A binder for this site has to cover a surface of mixed chemistry. The target, a CBM2 domain-containing protein, presents β-strands on which aromatic rings lie beside both acidic and basic side chains. The problem is to bury the rings while leaving the neighbouring charges with partners or water.

Target sequence: MEEPYMSRIGRVLMGVALTLAGIAGPAGAARADATGAACEVTYRAFRYTGGFTAGITISNTGTVAIYGWTFRFPLDTSATVVDMWNADLESDTGTIVAHDLGWNADVLPGKAIDIGFRADGTSGTPSSFTVNDLPCQVAA

Starting design, a 67-residue minibinder with two helices: DDRSESDIQVLIEILEKIAELAERLEAAGSSGMSEATRRWLRSELRFLIQLAARFLRHILRRRRRRQ

Folding the sequences together gives this model.
Amino acid sequence: MEEPYMSRIGRVLMGVALTLAGIAGPAGAARADATGAACEVTYRAFRYTGGFTAGITISNTGTVAIYGWTFRFPLDTSATVVDMWNADLESDTGTIVAHDLGWNADVLPGKAIDIGFRADGTSGTPSSFTVNDLPCQVAA
Amino acid sequence: DDRSESDIQVLIEILEKIAELAERLEAAGSSGMSEATRRWLRSELRFLIQLAARFLRHILRRRRRRQ
């Protein structure tokens, strides 16, 4: 009788609570910061034999200004970023890590910045992006 | 150096694709292409032109720093 009693009552109550929490903040999706911080990323790439070149727009869609940023996104491990513009590249494989250059460090609400890179290898569109550990919405 | 030659080759690839898509849009003229496809072509052209310009500016900035 281990499963019916404990599983049944516990699962129902926890399931309802998790469902309500999930409605307020979906578990598998990017969320806005409780302080009103939010970001959106557009990622597009041009692919050719042996590599690709990508353009990225990072938009501040929240009500809180960004003052200095660290930008992160995954690429397939077969891909290596060989050059990046408008950002200071720190990590060039796996989880890509890049920083502002000072002149583009401030992204006020409603504003956006553009960065780009050239890579060897192949990778699809990254599944997620973060700015200062805030998950960004991915625009279509 | 080898990076400079690779950069130029990539820029040529982008410019050739721009030319190809521009010709497709022009040839579509008054018929034979859906409005959704036409919007996609215009969007792709805007992306590639912006990509080429930003990439070229980056190459030129990098060359000045090496001098």

All structures and binding outcomes here come from computation, and none has been measured. Each variant is made from, and compared with, the parent sequence, meaning the best design so far. Swaps carry forward only where stated, and residues belong to the binder unless marked as the target's.

## Variant 1

V10Y+F47Y+H58K alters both helices. V10 rests on target Y48 and R118, F47 on target R44 and A45, and H58 lies against target W85 while hydrogen-bonding to target D83. Predicted binding is far weaker. The binder can no longer be placed reliably, so contacts cannot show which swap is responsible.

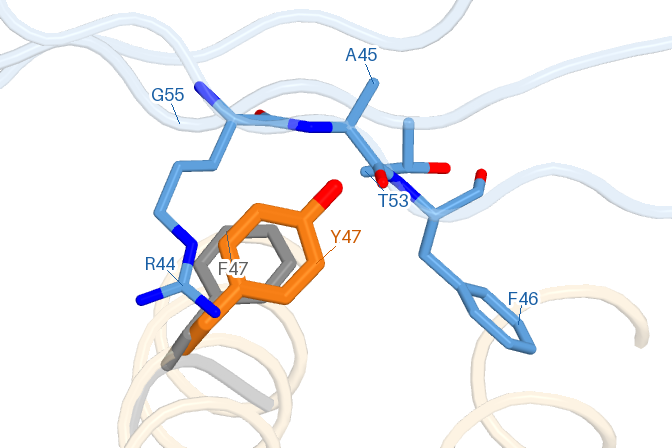
F47Y laid onto the parent's pose, with the old side chain gray, the new one orange and target R44, A45 and F46 among the blue residues. Throughout, dashed lines are the polar contacts of just the one model drawn; only those that persist from model to model count as bonds in the text.

## Variant 2

R3E+R54H replaces R3, which grazes target D83 and R118, and R54, which lies on target W85 and forms a salt bridge with target D114. Computed binding goes down. E3 has no lasting contact, and H54 keeps its neighbours but not the salt bridge. Either lost positive charge may matter.

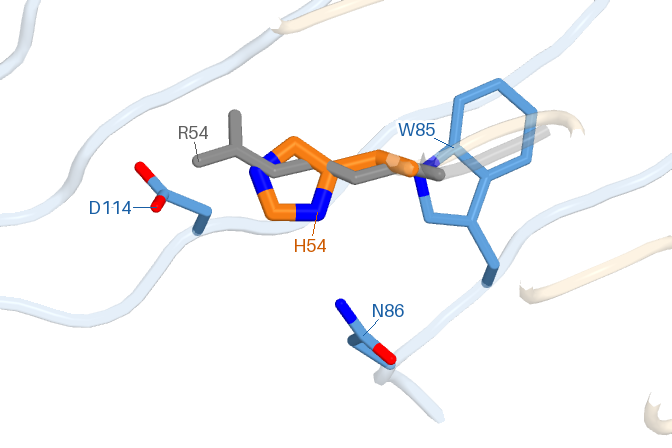
R54H beside target W85, N86 and D114.

## Variant 3

R54Q+F55Y changes that same bridging arginine and the adjacent phenylalanine, both of which cover target W85. The modelled interaction gets stronger, and this becomes the parent sequence. Q54 gives up the salt bridge but hydrogen-bonds to target W85, while Y55 keeps the ring contact and adds a hydrogen bond to target R118. Either new bond could account for the gain.

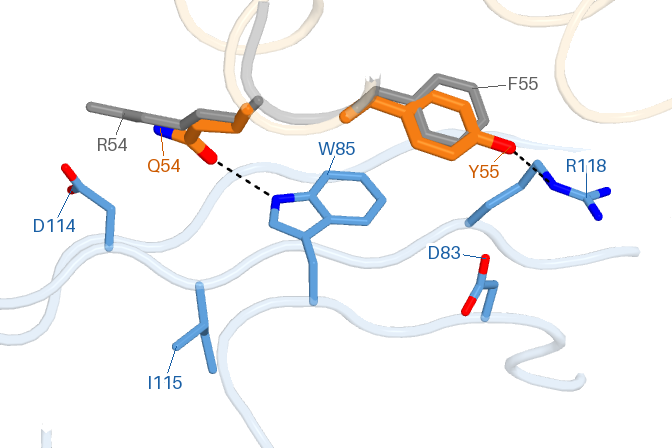
R54Q+F55Y with target W85, D114 and R118.

## Variant 4

K17E+A28P+H58K involves K17 on target F46, loop residue A28 off the interface, and H58 on target D83 and W85. Predicted binding is greatly reduced. Yet the packing persists, and K58 forms a salt bridge with target D83. The contacts leave the loss unexplained, though removing the histidine ring or stiffening the loop could contribute.

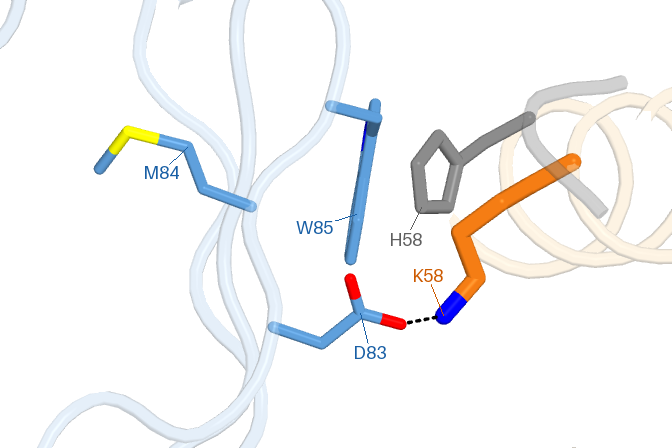
H58K near target D83, M84 and W85.

## Variant 5

E44D+Q54H shortens the acid paired with target R44 and replaces the glutamine bonded to target W85. By the model, this variant is much less likely to bind. D44 retains the salt bridge, whereas H54 touches the tryptophan without a hydrogen bond, making position 54 the likelier cause.

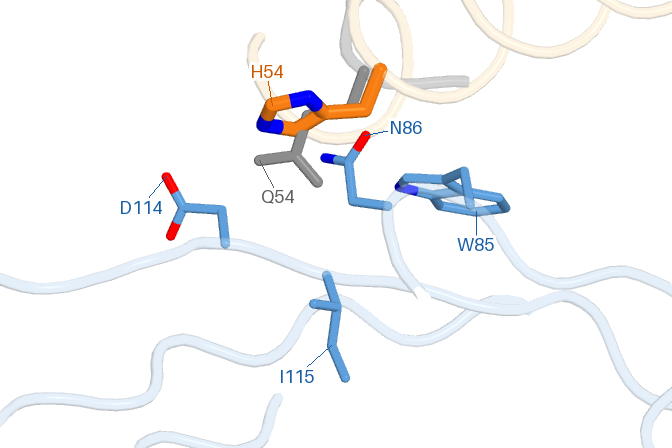
Q54H with target W85, N86 and D114.

## Variant 6

K17E+R24L reverses the charge lying against target F46 and replaces an arginine with no regular partner. Predicted binding is essentially unchanged, and the parent sequence stays. E17 still meets target F46 and pairs with target R11. L24, E20 and W40 reach target V12, R8 and V16, respectively, but these contacts outside the main site bring no evident net benefit.

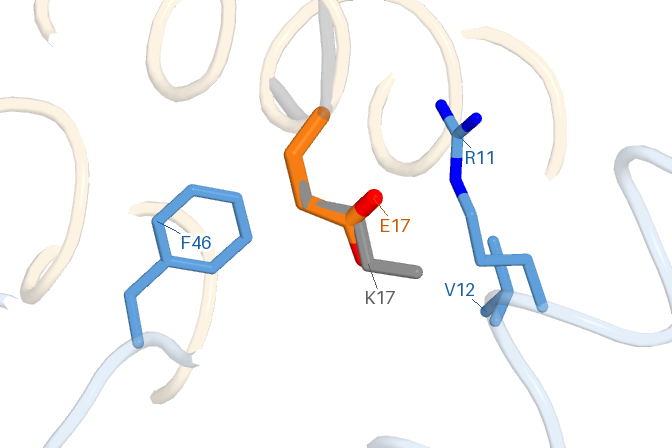
K17E near target R11, V12 and F46, with the old binder laid onto the new pose.

## Variant 7

G32R+M33L+L48V changes two loop residues that lack steady contacts and a leucine resting on target F46. The modelled interaction gets weaker. V48 still reaches that ring, which loses E13 as a neighbour and gains L51. The shorter, β-branched valine may fit less well, although the loop swaps cannot be excluded.

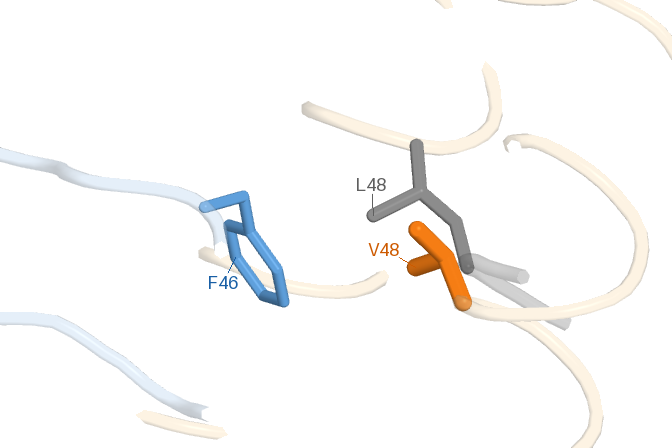
L48V against target F46.

## Variant 8

In L51M+Q54H, the outgoing leucine spans target T53 and W85, and the glutamine bonds to the same tryptophan. Computed binding goes down sharply. M51 settles on target F46, T53 and A54, and H54 makes no hydrogen bond. Both swaps appear to loosen the hold on target W85.

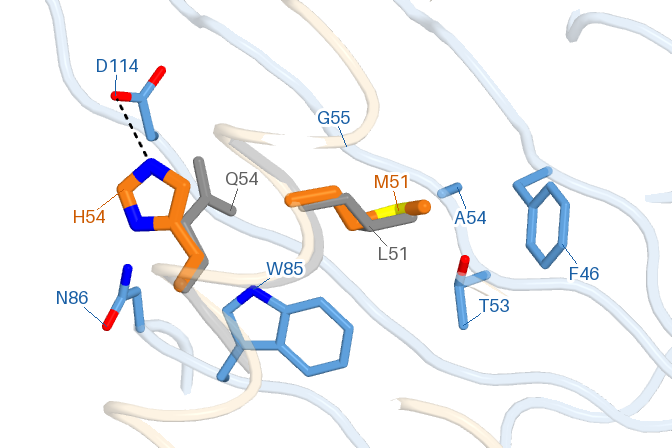
L51M+Q54H near target F46, T53 and W85, with the old binder laid onto the new pose.

## Variant 9

Q54H+H58R exchanges the hydrogen-bond partners of target W85 and D83. Predicted binding is much weaker. R58 pairs with target D83 but also approaches the like charge of target R118. The binder shifts, H54 lacks the glutamine's bond, and Y55 leaves target W85, losses that probably outweigh the new salt bridge.

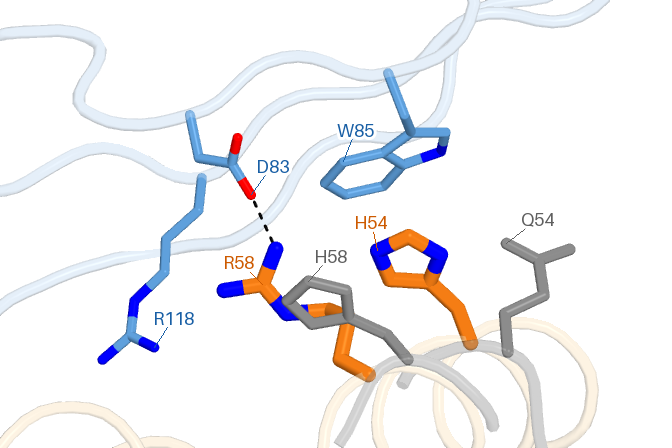
Q54H+H58R with target D83, W85 and R118, the old binder overlaid on the new pose.

## Variant 10

L48V+Q54H+H58K combines swaps at residues facing target F46, W85 and D83, in that order. The modelled interaction gets far weaker. In a shifted pose, V48 only brushes its ring, H54 lacks a hydrogen bond, and Y55 slips off target W85. K58 pairs with target D83 close to target R118, so poorer packing may be compounded by repulsion.

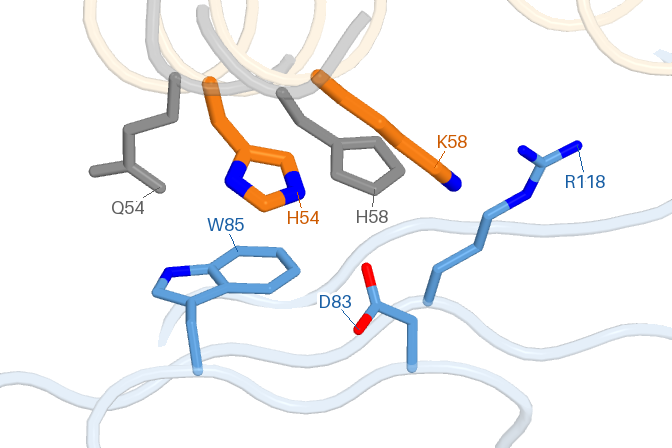
Q54H+H58K beside target D83, W85 and R118, the old binder overlaid on the new pose.

## Variant 11

Q54Y+Y55K+R61L replaces side chains that hydrogen-bond to target W85, R118 and N86, respectively. The result is far less likely to bind, by the model, and no dependable pose emerges. Disruption of the polar network around the tryptophan is plausible, but no single swap can be blamed.

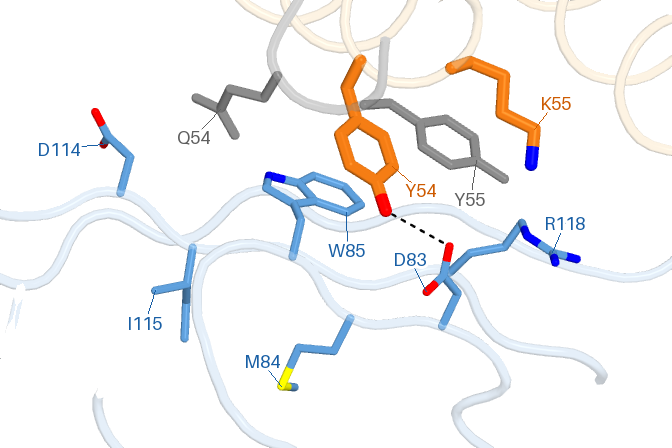
Q54Y+Y55K with target D83, W85, D114 and R118.

## Variant 12

E44D+Q54H+R62A acts on the salt bridges from E44 to target R44 and from R62 to target D83, as well as on Q54's bond to target W85. Computed binding goes down steeply. The binder's placement is uncertain, so new contacts are unknown, although alanine cannot supply arginine's charge.

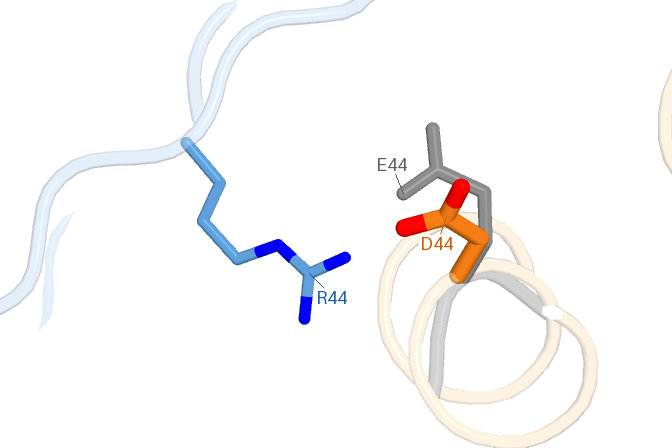
E44D beside target R44, with the variant laid onto the parent's pose.

## Variant 13

E44D+Q54H+H58K changes polar partners of target R44, W85 and D83. Predicted binding is heavily reduced. D44 and K58 both form salt bridges, but the pose moves and R62 loses target D83, perhaps displaced by the lysine. Target W85 also loses its hydrogen bond with position 54 and its packing with position 58.

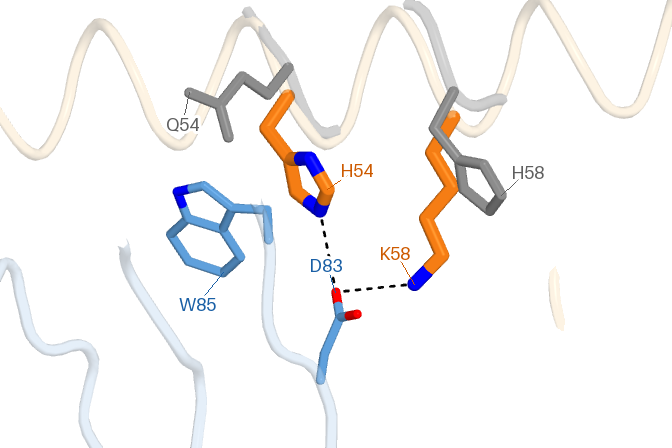
Q54H+H58K at target D83 and W85, with the old binder laid onto the new pose.

## Variant 14

H58K+R64A replaces the histidine on target D83 and W85 and an arginine with no stable contact. The modelled interaction gets much weaker, and the binder has no well-defined position. Since only H58 sits in the interface, its loss is the more probable cause.

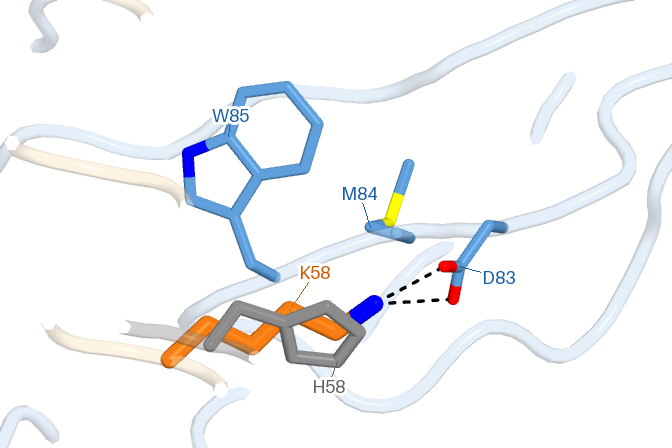
H58K alongside target D83, M84 and W85.

## Variant 15

S6K+L21I+W40E changes S6, which just brushes target R118, and two residues without lasting contacts. Predicted binding is improved, and all three swaps enter the parent sequence. K6 lies along target R118, presumably through its hydrocarbon stem, while I21 and E40 stay off the interface. Target R44 gains a backbone hydrogen bond with S43 and loses its salt bridge to E44. The benefit could come from the new packing or from an indirect adjustment of the helices.

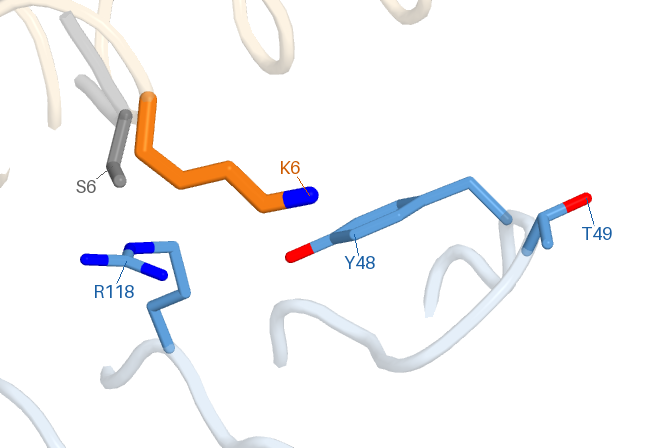
S6K near target Y48, T49 and R118.

## Variant 16

R3E+Q54H replaces an arginine skimming target V82, D83 and R118, and the glutamine bonded to target W85. Computed binding goes down a long way. E3 finds no partner, K6 leaves target R118, and H54 touches target W85 and D114 without hydrogen bonding. The missing bond is again a likely contributor.

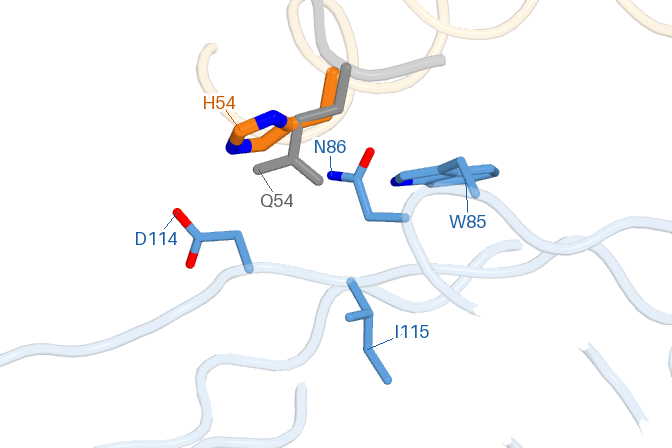
Q54H among target W85, N86, D114 and I115.

## Variant 17

K6E+I14R+L51H alters the packing of K6 on target R118, I14 on target F46, and L51 on target T53 and W85. Predicted binding is far weaker. Polar contacts nevertheless multiply: E6 pairs with target R118, R14 bonds to the backbone of target R47, and H51 to target T53. They probably fail to repay the cost of stripping water from polar groups at formerly hydrophobic positions.

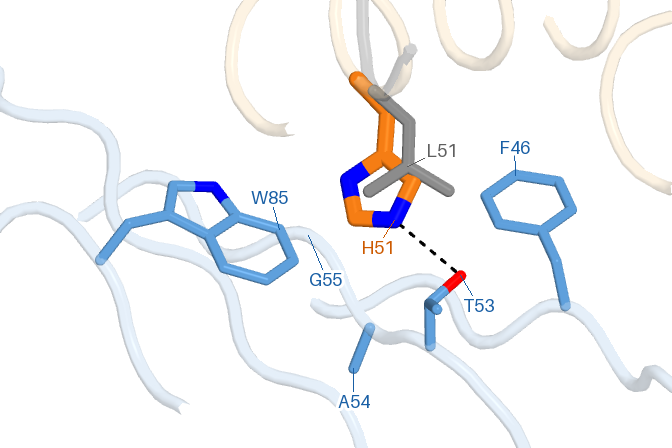
L51H with target F46, T53, A54 and W85.

## Variant 18

F47Q+L48I+R61K concerns F47 on target R44 and A45, L48 on target F46, and R61, which hydrogen-bonds to target N86. The model makes this variant much less likely to bind. Q47 bonds to target R44 but leaves target A45, and K61 scarcely reaches its partner. Target F46 keeps I48 but loses E13 and I14, suggesting that thinner nonpolar cover is part of the cost.

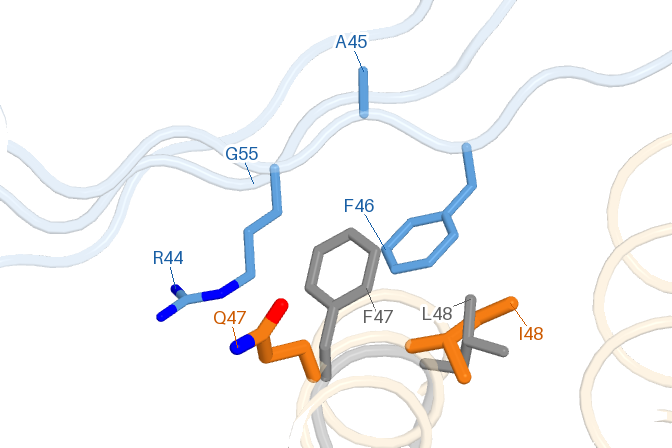
F47Q+L48I beside target R44, A45 and F46.

## Variant 19

V10Q+Y55F+H58F replaces the valine on target Y48 and two rings that cover target W85 while hydrogen-bonding to target R118 and D83. Predicted binding is strongly reduced. Q10 gains a bond to target R118, but neither phenylalanine can make the old hydrogen bonds. F55 also leaves target W85, and Q54 loses its bond there. Ring shape alone seems insufficient, though V10Q may share the blame.

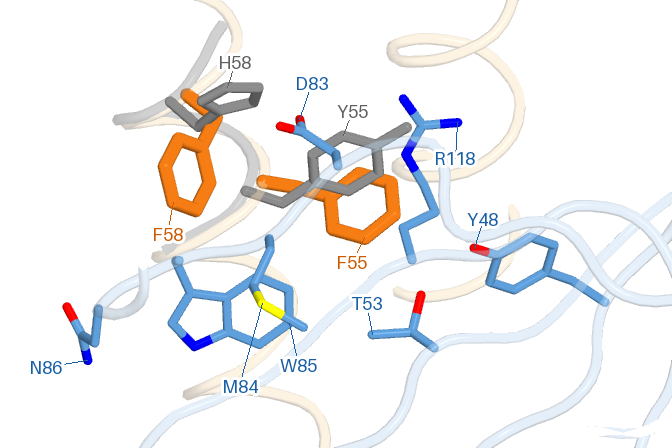
Y55F+H58F near target Y48, D83, W85 and R118, with the old binder laid onto the new pose.

## The resulting design

Variant 15 is the best overall, carrying S6K+L21I+W40E+R54Q+F55Y. Its predicted binding is far stronger than that of the starting design, and its interface is modelled with confidence.

Final sequence: DDRSEKDIQVLIEILEKIAEIAERLEAAGSSGMSEATRRELRSELRFLIQLAAQYLRHILRRRRRRQ

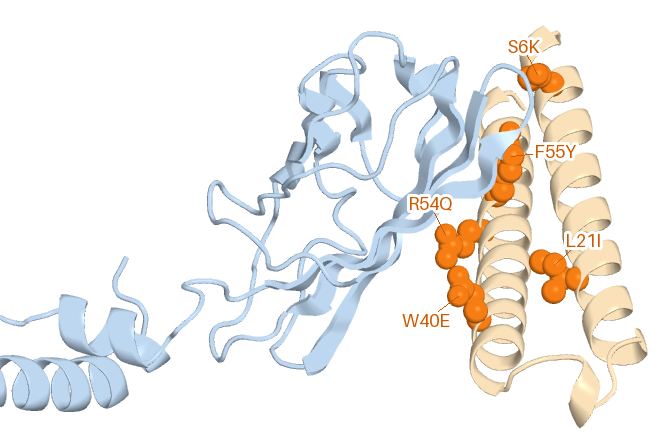
The final complex, with the target pale blue, the binder pale orange and side chains that differ from the start as orange spheres.

## What the site asks of a binder

The predictions favor surrounding target W85 with side chains that both pack and hydrogen-bond: glutamine at 54 bonding to the tryptophan itself, tyrosine at 55 to target R118, and histidine at 58 to target D83. Beside them, they favor a nonpolar patch, with V10 on target Y48, I14 and L48 on target F46, F47 across target R44 and A45, and L51 between target T53 and W85. Polar and charged residues complete the modelled interface: K6 and D7 at target R118, S43 at target R44, R61 at target N86, and R62 at target D83.

The predictions argue against histidine at 54, lysine or arginine at 58, valine at 48, and polar replacements within the nonpolar patch. Every variant carrying one of these has weaker predicted binding, although each swap always comes with others. An added salt bridge is a poor guide at this site, where the computed preference is for keeping the aromatic rings covered and adding hydrogen bonds that leave that packing intact.